User: What surface does this nanobody cover on the endolytic transglycosylase MltG from Tepidibacter?

The target sequence is MNINTTIEDTKTPSEDNSKIAMQDVVYFQVKSGQSGAQVASNLEDLGLIESSQDFLAKLKELNLENSIKANTYKLKTELSIDEIISILTK

The starting nanobody is QVQLQESGGGLVQAGGSLRLSCAASGTDLSSYTMGWYRQAPGKQREWVAGISPSGTEVYADFVKGRFTISRDNAKNTVFLQMNSLKPEDTAVYYCNRGIPRRPYSDGPWGKGTQVTVSS

Expert: It covers an exposed strand around the target's Tyr27, a helix end from Asn42 to Leu46, and nearby loops. Numbering is sequential along each chain, with no antibody scheme. All structures and binding effects here are computed from modelled interfaces rather than measured. Each design is compared with the baseline, the best so far.

User: In the binder's CDR1, Thr33 hydrogen-bonds to the backbone of target Asp45. Does Thr33Ile make it a weaker binder?

Expert: Yes, weaker in the prediction, and the model cannot place it reliably. Isoleucine lacks a hydroxyl, so losing that bond is a likely cause.

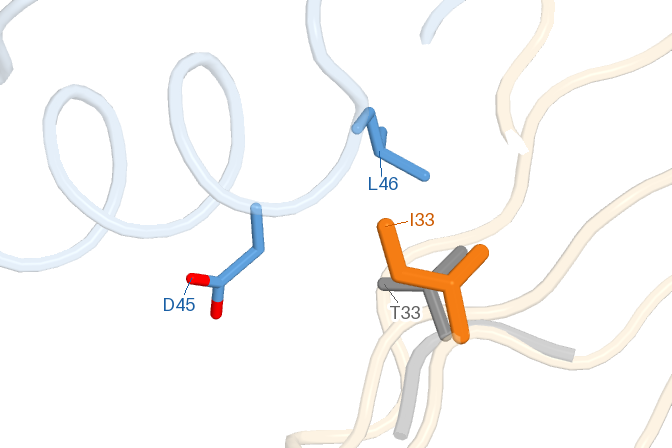
Thr33Ile beside target Asp45 and Leu46, with the old side chain gray, the new one orange and target residues blue. The close-ups each come from a single predicted structure, whose polar contacts are dashed; a bond that most other predictions lack is treated as absent in the text.

User: CDR2's Tyr59 pairs backbone to backbone with target Tyr27. How does Tyr59Ala stack up against the baseline?

Expert: Roughly level in predicted binding, so the baseline stays. Alanine keeps the backbone bond, which suggests the ring contributes little.

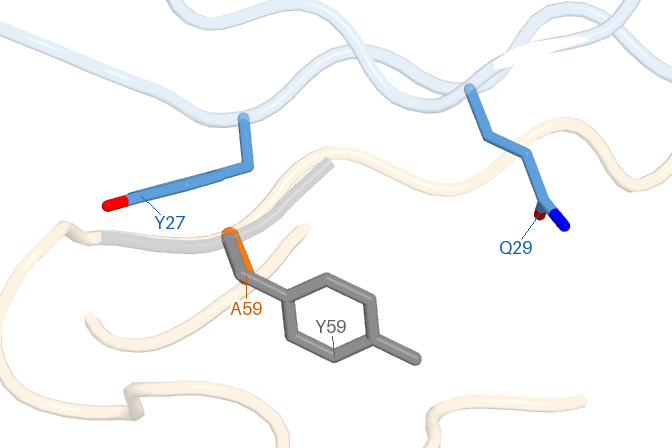
Tyr59Ala with target Tyr27 and Gln29.

User: Next come Thr33Leu, Ser52Asp, Tyr104Thr and Ser105Arg. Thr33 bonds to target Asp45, CDR2's Ser52 bonds to Asn42 and touches Leu46, and the CDR3 pair graze Ile20. Is this harmful or helpful to the complex?

Expert: Very harmful, by prediction, with no dependable placement. Removing Thr33's hydroxyl and putting a negative charge near target Asp45 are plausible causes, though neither is isolated here.

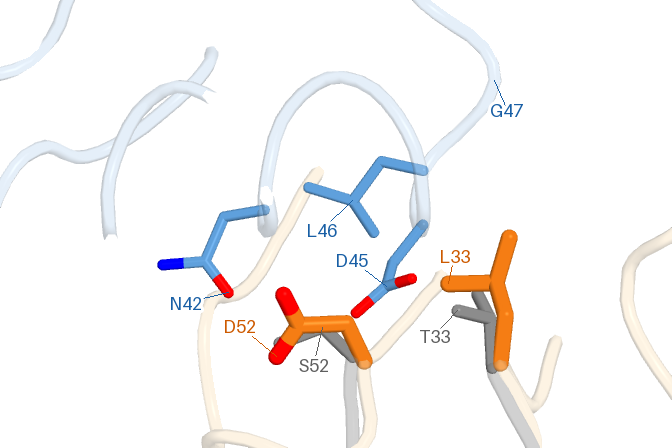
Thr33Leu and Ser52Asp, overlaid on the earlier pose, with target Asn42, Asp45, Leu46 and Gly47.

User: Binder Ser54 bonds to target Asn42, Glu57 pairs with Gln29's backbone, and Arg102 and Tyr104 skim Glu50 and Ile20. Would Ser54Thr, Glu57Leu, Arg102Asp and Tyr104Asp hurt the grip?

Expert: Yes, they are expected to weaken it. The pose is too uncertain for contacts to explain why, although the added aspartates may suit this acidic target poorly.

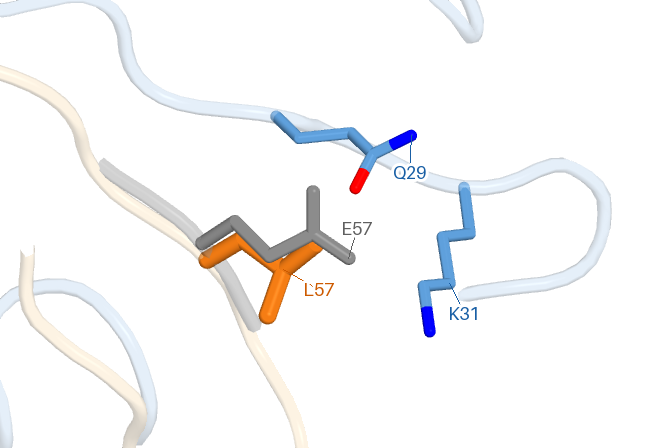
Glu57Leu with target Gln29 and Lys31.

User: Is Ser52Asn harmful or helpful? The serine bonds to target Asn42 and rests against Leu46.

Expert: Very helpful, the predictions say, and it becomes the baseline. Asn52 keeps both contacts and also touches and hydrogen-bonds to target Asp45. Its longer, neutral amide can both donate and accept bonds, which probably lets it bridge the two polar helix residues.

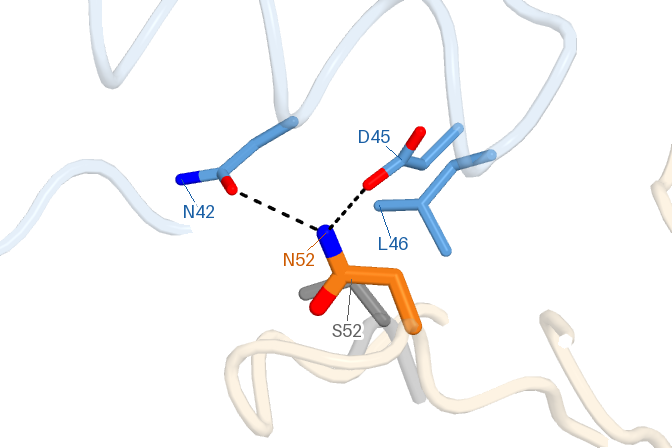
Ser52Asn with target Asn42, Asp45 and Leu46.

User: Binder Thr56 bonds to target Asn42 and touches Phe28 and Leu46. Val58 touches Val26 and Leu46, Tyr59 pairs with Tyr27, and Ser105 grazes Ile20. Would Thr56Asn, Val58Ile, Tyr59Ile and Ser105Ala strengthen the grip?

Expert: Yes, modelled binding strengthens, and all four carry forward. Asn56 bonds to target Gln34, Asn42 and the Gln29 backbone, while Ile58 extends to Leu48. Ile59 and Ala105 keep their predecessors' contacts. A richer polar network and fuller hydrophobic packing may both contribute.

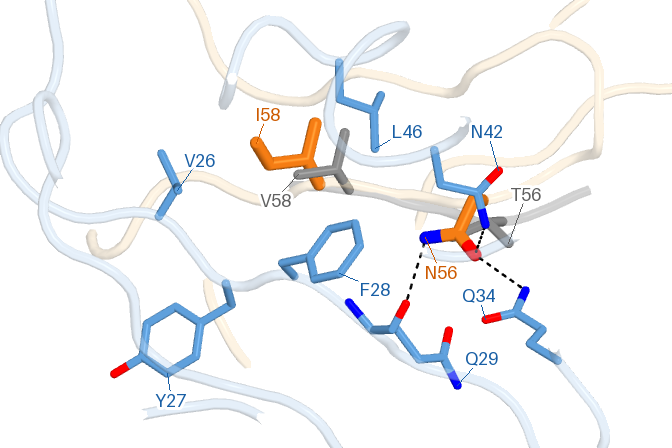
Thr56Asn and Val58Ile with target Val26, Phe28, Gln29, Gln34, Asn42 and Leu46.

User: CDR3's Pro100 lies against target Leu46. Does Pro100Leu weaken binding?

Expert: No, predicted binding is about unchanged, and the baseline stays. Leucine reaches target Val26, Leu48 and Thr77 and forms a backbone bond with Leu46. Binder Gly55 loses its bond to target Lys31, perhaps offsetting those gains.

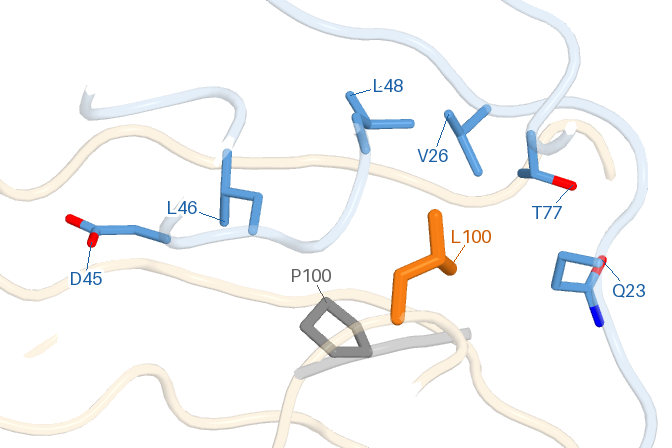
Pro100Leu with target Val26, Leu46, Leu48 and Thr77.

User: Binder Asn56 bonds to target Gln29, Gln34 and Asn42. How does the reversal Asn56Thr compare with the baseline?

Expert: It falls behind in computed binding. Threonine touches target Phe28 and Leu46 but bonds only to Asn42. This single mutation suggests that the amide's wider bonding is worth more than that packing.

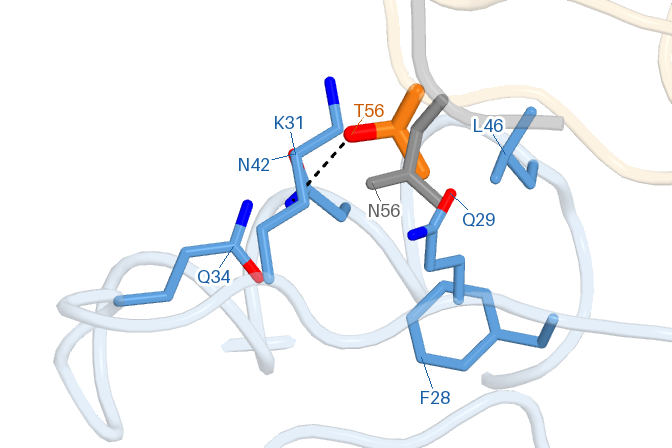
Asn56Thr with target Phe28, Gln29, Gln34, Asn42 and Leu46.

User: CDR2's Ile51 only brushes target Leu46. Is Ile51Tyr harmful or helpful to the complex?

Expert: It is predicted to be very harmful. Tyrosine also just brushes Leu46, and binder Pro53 loses touch with target Asp45. The contacts hardly explain so large a drop, but a bulky ring might distort CDR2.

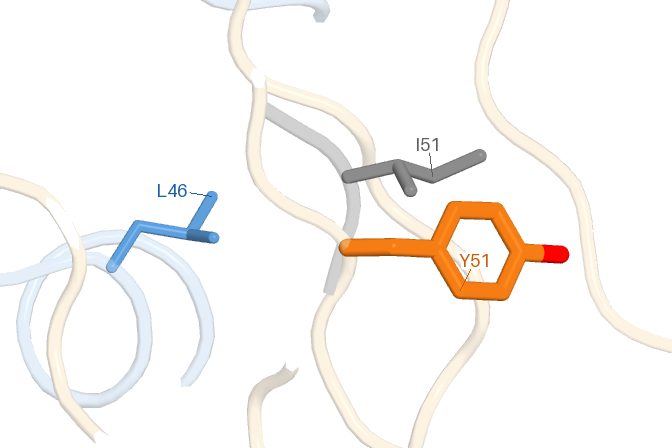
Ile51Tyr with target Leu46.

User: Would Asn56Leu, Glu57Met, Ile99Leu and Arg101His hurt the grip? Asn56 has its polar network, Glu57 and Ile99 make glancing contacts, and Arg101 bonds to target Gly47's backbone and touches Thr77.

Expert: Yes, the model expects weaker binding. Leu99 settles against target Leu46 and Gly47, His101 keeps the Gly47 bond, and Met57 stays peripheral. Leu56 touches its neighbours without hydrogen-bonding, a likely cost given the threonine result.

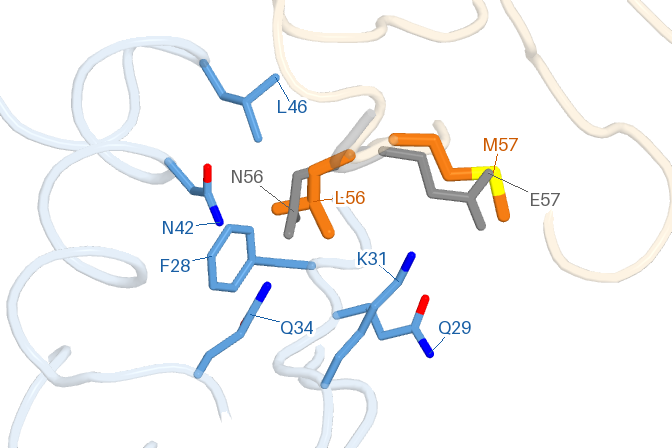
Asn56Leu and Glu57Met with target Phe28, Gln29, Lys31, Gln34 and Asn42.

User: Binder Asn52 and Asn56 both bond to target Asn42 and its neighbours, Ile59 pairs with Tyr27, and Pro100 touches Leu46. Are Asn52Ser, Asn56Thr, Ile59Tyr and Pro100Leu together harmful or helpful?

Expert: Very harmful, going by the prediction. The pose shifts, Ser52 makes no hydrogen bond to the target, and Thr56 bonds only to Asn42. Tyr59 keeps the backbone pairing and Leu100 adds packing, so losing both amides probably dominates.

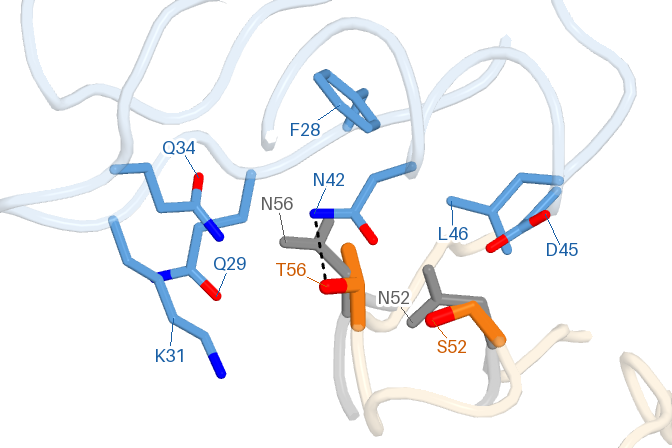
Asn52Ser and Asn56Thr with target Gln29, Gln34, Asn42, Asp45 and Leu46.

User: CDR3's Tyr104 now leans on target Ser18 and Lys19. Would Tyr104Phe strengthen the grip?

Expert: No, it weakens the predicted grip. Phenylalanine finds no lasting contact, and binder Asp61 loses its hold on target Val25. The hydroxyl may help seat this particular loop conformation, although it shows no hydrogen bond to the target.

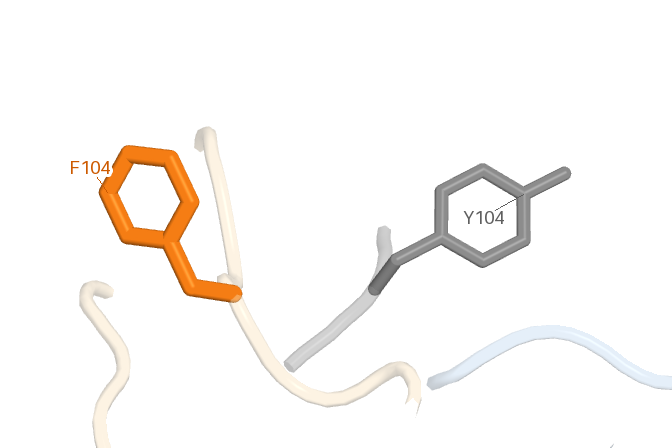
Tyr104Phe, with the old binder overlaid on the new pose and no target residue near enough to draw.

User: In CDR3, Ile99 grazes the target's helix end, Pro100 touches Leu46, Arg101 contacts Gly47 and Thr77, and Tyr104 meets Ser18 and Lys19. Do Ile99Ala, Pro100Leu, Arg101Lys and Tyr104Pro weaken binding?

Expert: No, binding is predicted to be stronger, making this the baseline. The pose shifts, and Ala99 touches target Leu46. Leu100 lies among Gln23, Val26, Gly47, Leu48 and Thr77 and bonds to Leu46's backbone. Lys101 and the unchanged Arg102 bond to the backbones of target Thr77 and Glu44, while Pro104 has no stable contact. Pro100Leu alone was neutral, so the gain may come from reseating the whole loop.

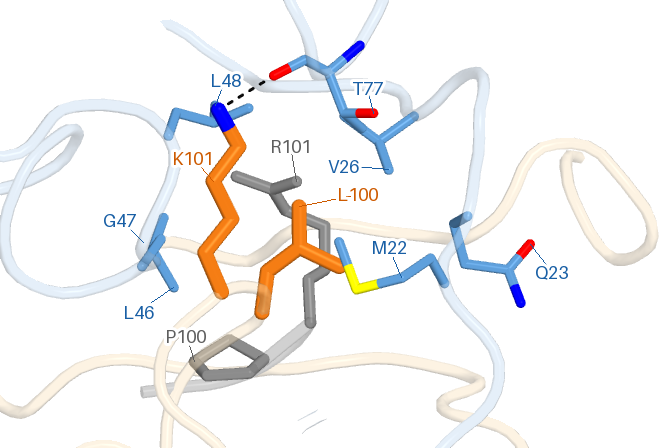
Pro100Leu and Arg101Lys, with the old binder overlaid on the new pose, near target Gln23, Val26, Leu46, Leu48 and Thr77.

User: Binder Ile51 skims target Leu46, Ser54 bonds to Asn42, Ile59 pairs with Tyr27, and Pro103 touches Asp16, Asn17 and Ile20. How does a design with Ile51Val, Ser54Arg, Ile59Phe and Pro103Trp stack up?

Expert: Behind the baseline in modelled binding. Arg54 trades target Asn42 for a bond to Ser41 and a salt bridge with Asp45, and Trp103 bonds to Glu44's backbone. However, binder Thr33, Leu100 and Arg102 each lose a contact, so the larger side chains may disturb the existing fit.

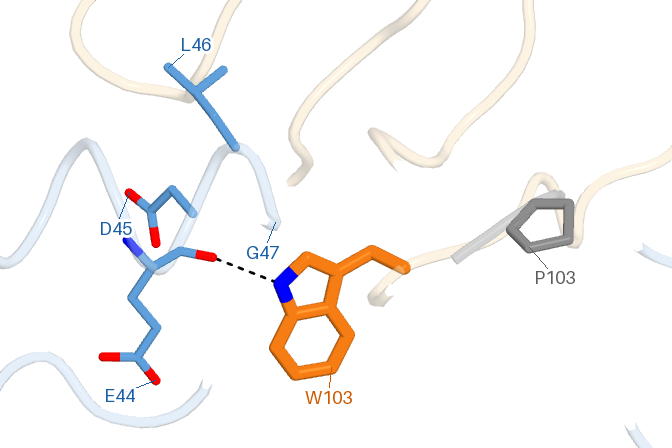
Pro103Trp, with the old binder overlaid on the new pose, near target Glu44, Asp45, Leu46 and Gly47.

User: Binder Ser54 bonds to target Asn42, Leu100 sits by Val26 and Leu48, Arg102 bonds to Glu44, and Pro103 touches Ile20. Are Ser54Gly, Leu100Trp, Arg102Gly and Pro103Arg harmful or helpful to the complex?

Expert: Harmful, as computed. Trp100 keeps leucine's neighbours, but the other three lose steady contact, and binder Lys101 loses its bond to target Thr77. Those losses and the glycines' flexibility could each contribute.

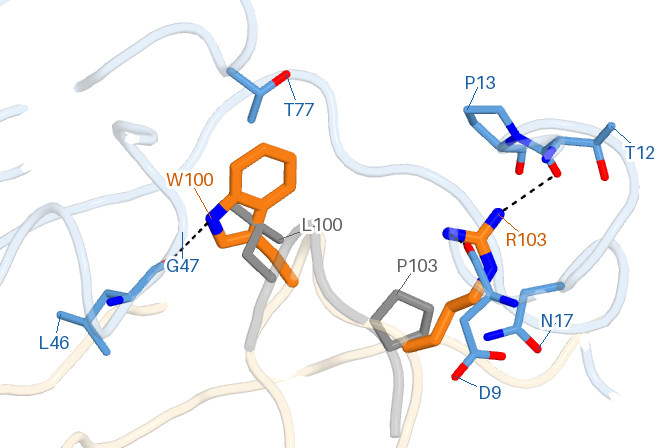
Leu100Trp and Pro103Arg with target Asn17, Leu46, Gly47 and Thr77.

User: Would Pro103Gly alone hurt the grip? The proline touches target Asp16, Asn17 and Ile20.

Expert: No, predicted binding holds about steady, and the baseline stays. Glycine gives up those contacts, while binder Lys101 and Arg102 gain bonds to the backbones of target Gly47 and Asp45, which may compensate.

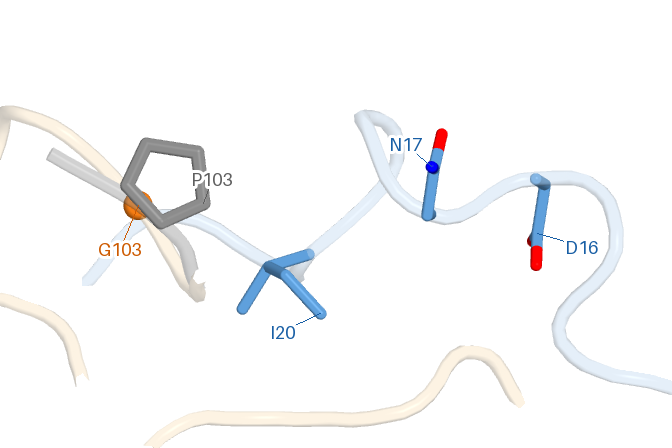
Pro103Gly with target Asp16, Asn17 and Ile20.

User: In CDR2, Ile51 and Pro53 graze target Leu46 and Asp45, Ile58 touches Val26, Leu46 and Leu48, and Ile59 pairs with Tyr27. Are Ile51Met, Pro53Ser, Ile58Met and Ile59Trp harmful or helpful?

Expert: Helpful, the model indicates, and all four are kept. Met58 additionally reaches target Phe28, and Trp59 lies against Tyr27 and Gln29 while retaining the backbone bond. Met51 stays marginal and Ser53 has no steady contact. Broader packing on the strand plausibly outweighs the bonds that binder Ser54 and Asp61 lose, though no mutation is isolated.

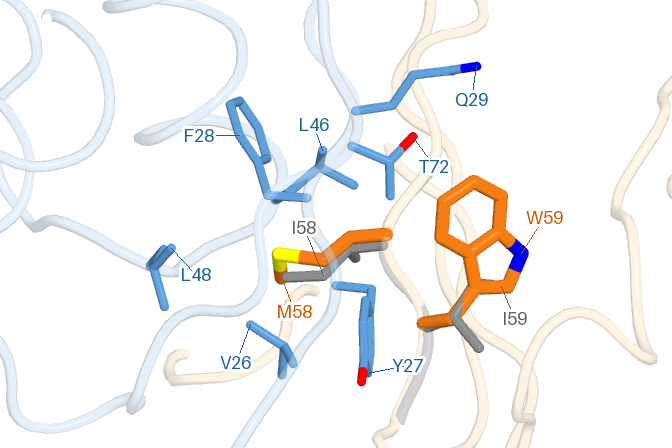
Ile58Met and Ile59Trp with target Val26, Tyr27, Phe28, Gln29, Leu46 and Leu48.

User: Which design is best overall?

Expert: That last one, which has a confidently modelled interface and is predicted to bind far better than the start.

Its sequence is QVQLQESGGGLVQAGGSLRLSCAASGTDLSSYTMGWYRQAPGKQREWVAGMNSSGNEMWADFVKGRFTISRDNAKNTVFLQMNSLKPEDTAVYYCNRGALKRPPADGPWGKGTQVTVSS

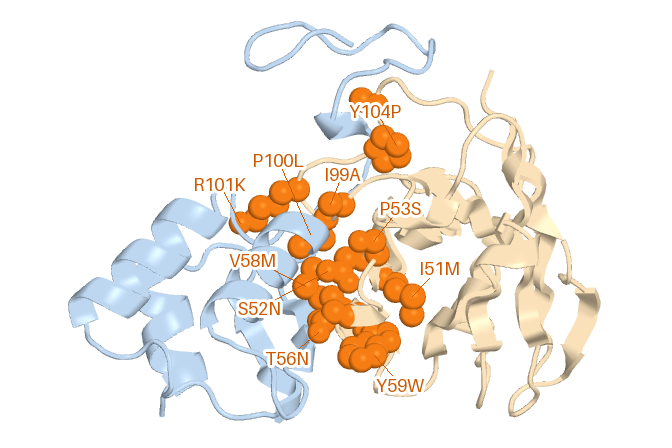
The final complex, with the target pale blue, the binder pale orange and side chains that differ from the start as orange spheres.

User: What does this target want from a binder?

Expert: The predictions favor neutral amides at binder positions 52 and 56, bonding to target Asn42, Asp45, Gln34 and Gln29, along with Thr33's bond to the Asp45 backbone. Single mutations support all three choices.

They also favor backbone pairing from binder positions 57, 59 and 61 along the target strand, with framework Tyr37, Arg45 and Trp47 holding the target's Ile20 to Val26 stretch. Evidence from combined mutations points to methionine at 58 and leucine at 100 over the hydrophobic patch around target Val26 and Leu46. It also points to tryptophan at 59, and to a CDR3 with Ala99, Lys101 and Arg102 set against the helix end and adjoining loops.

The predictions argue against hydrophobic replacements at 33 or 56, tyrosine at 51 and, less certainly, added acidic residues. Extra contacts alone are no guarantee, since several designs gain some while losing others and come out no better.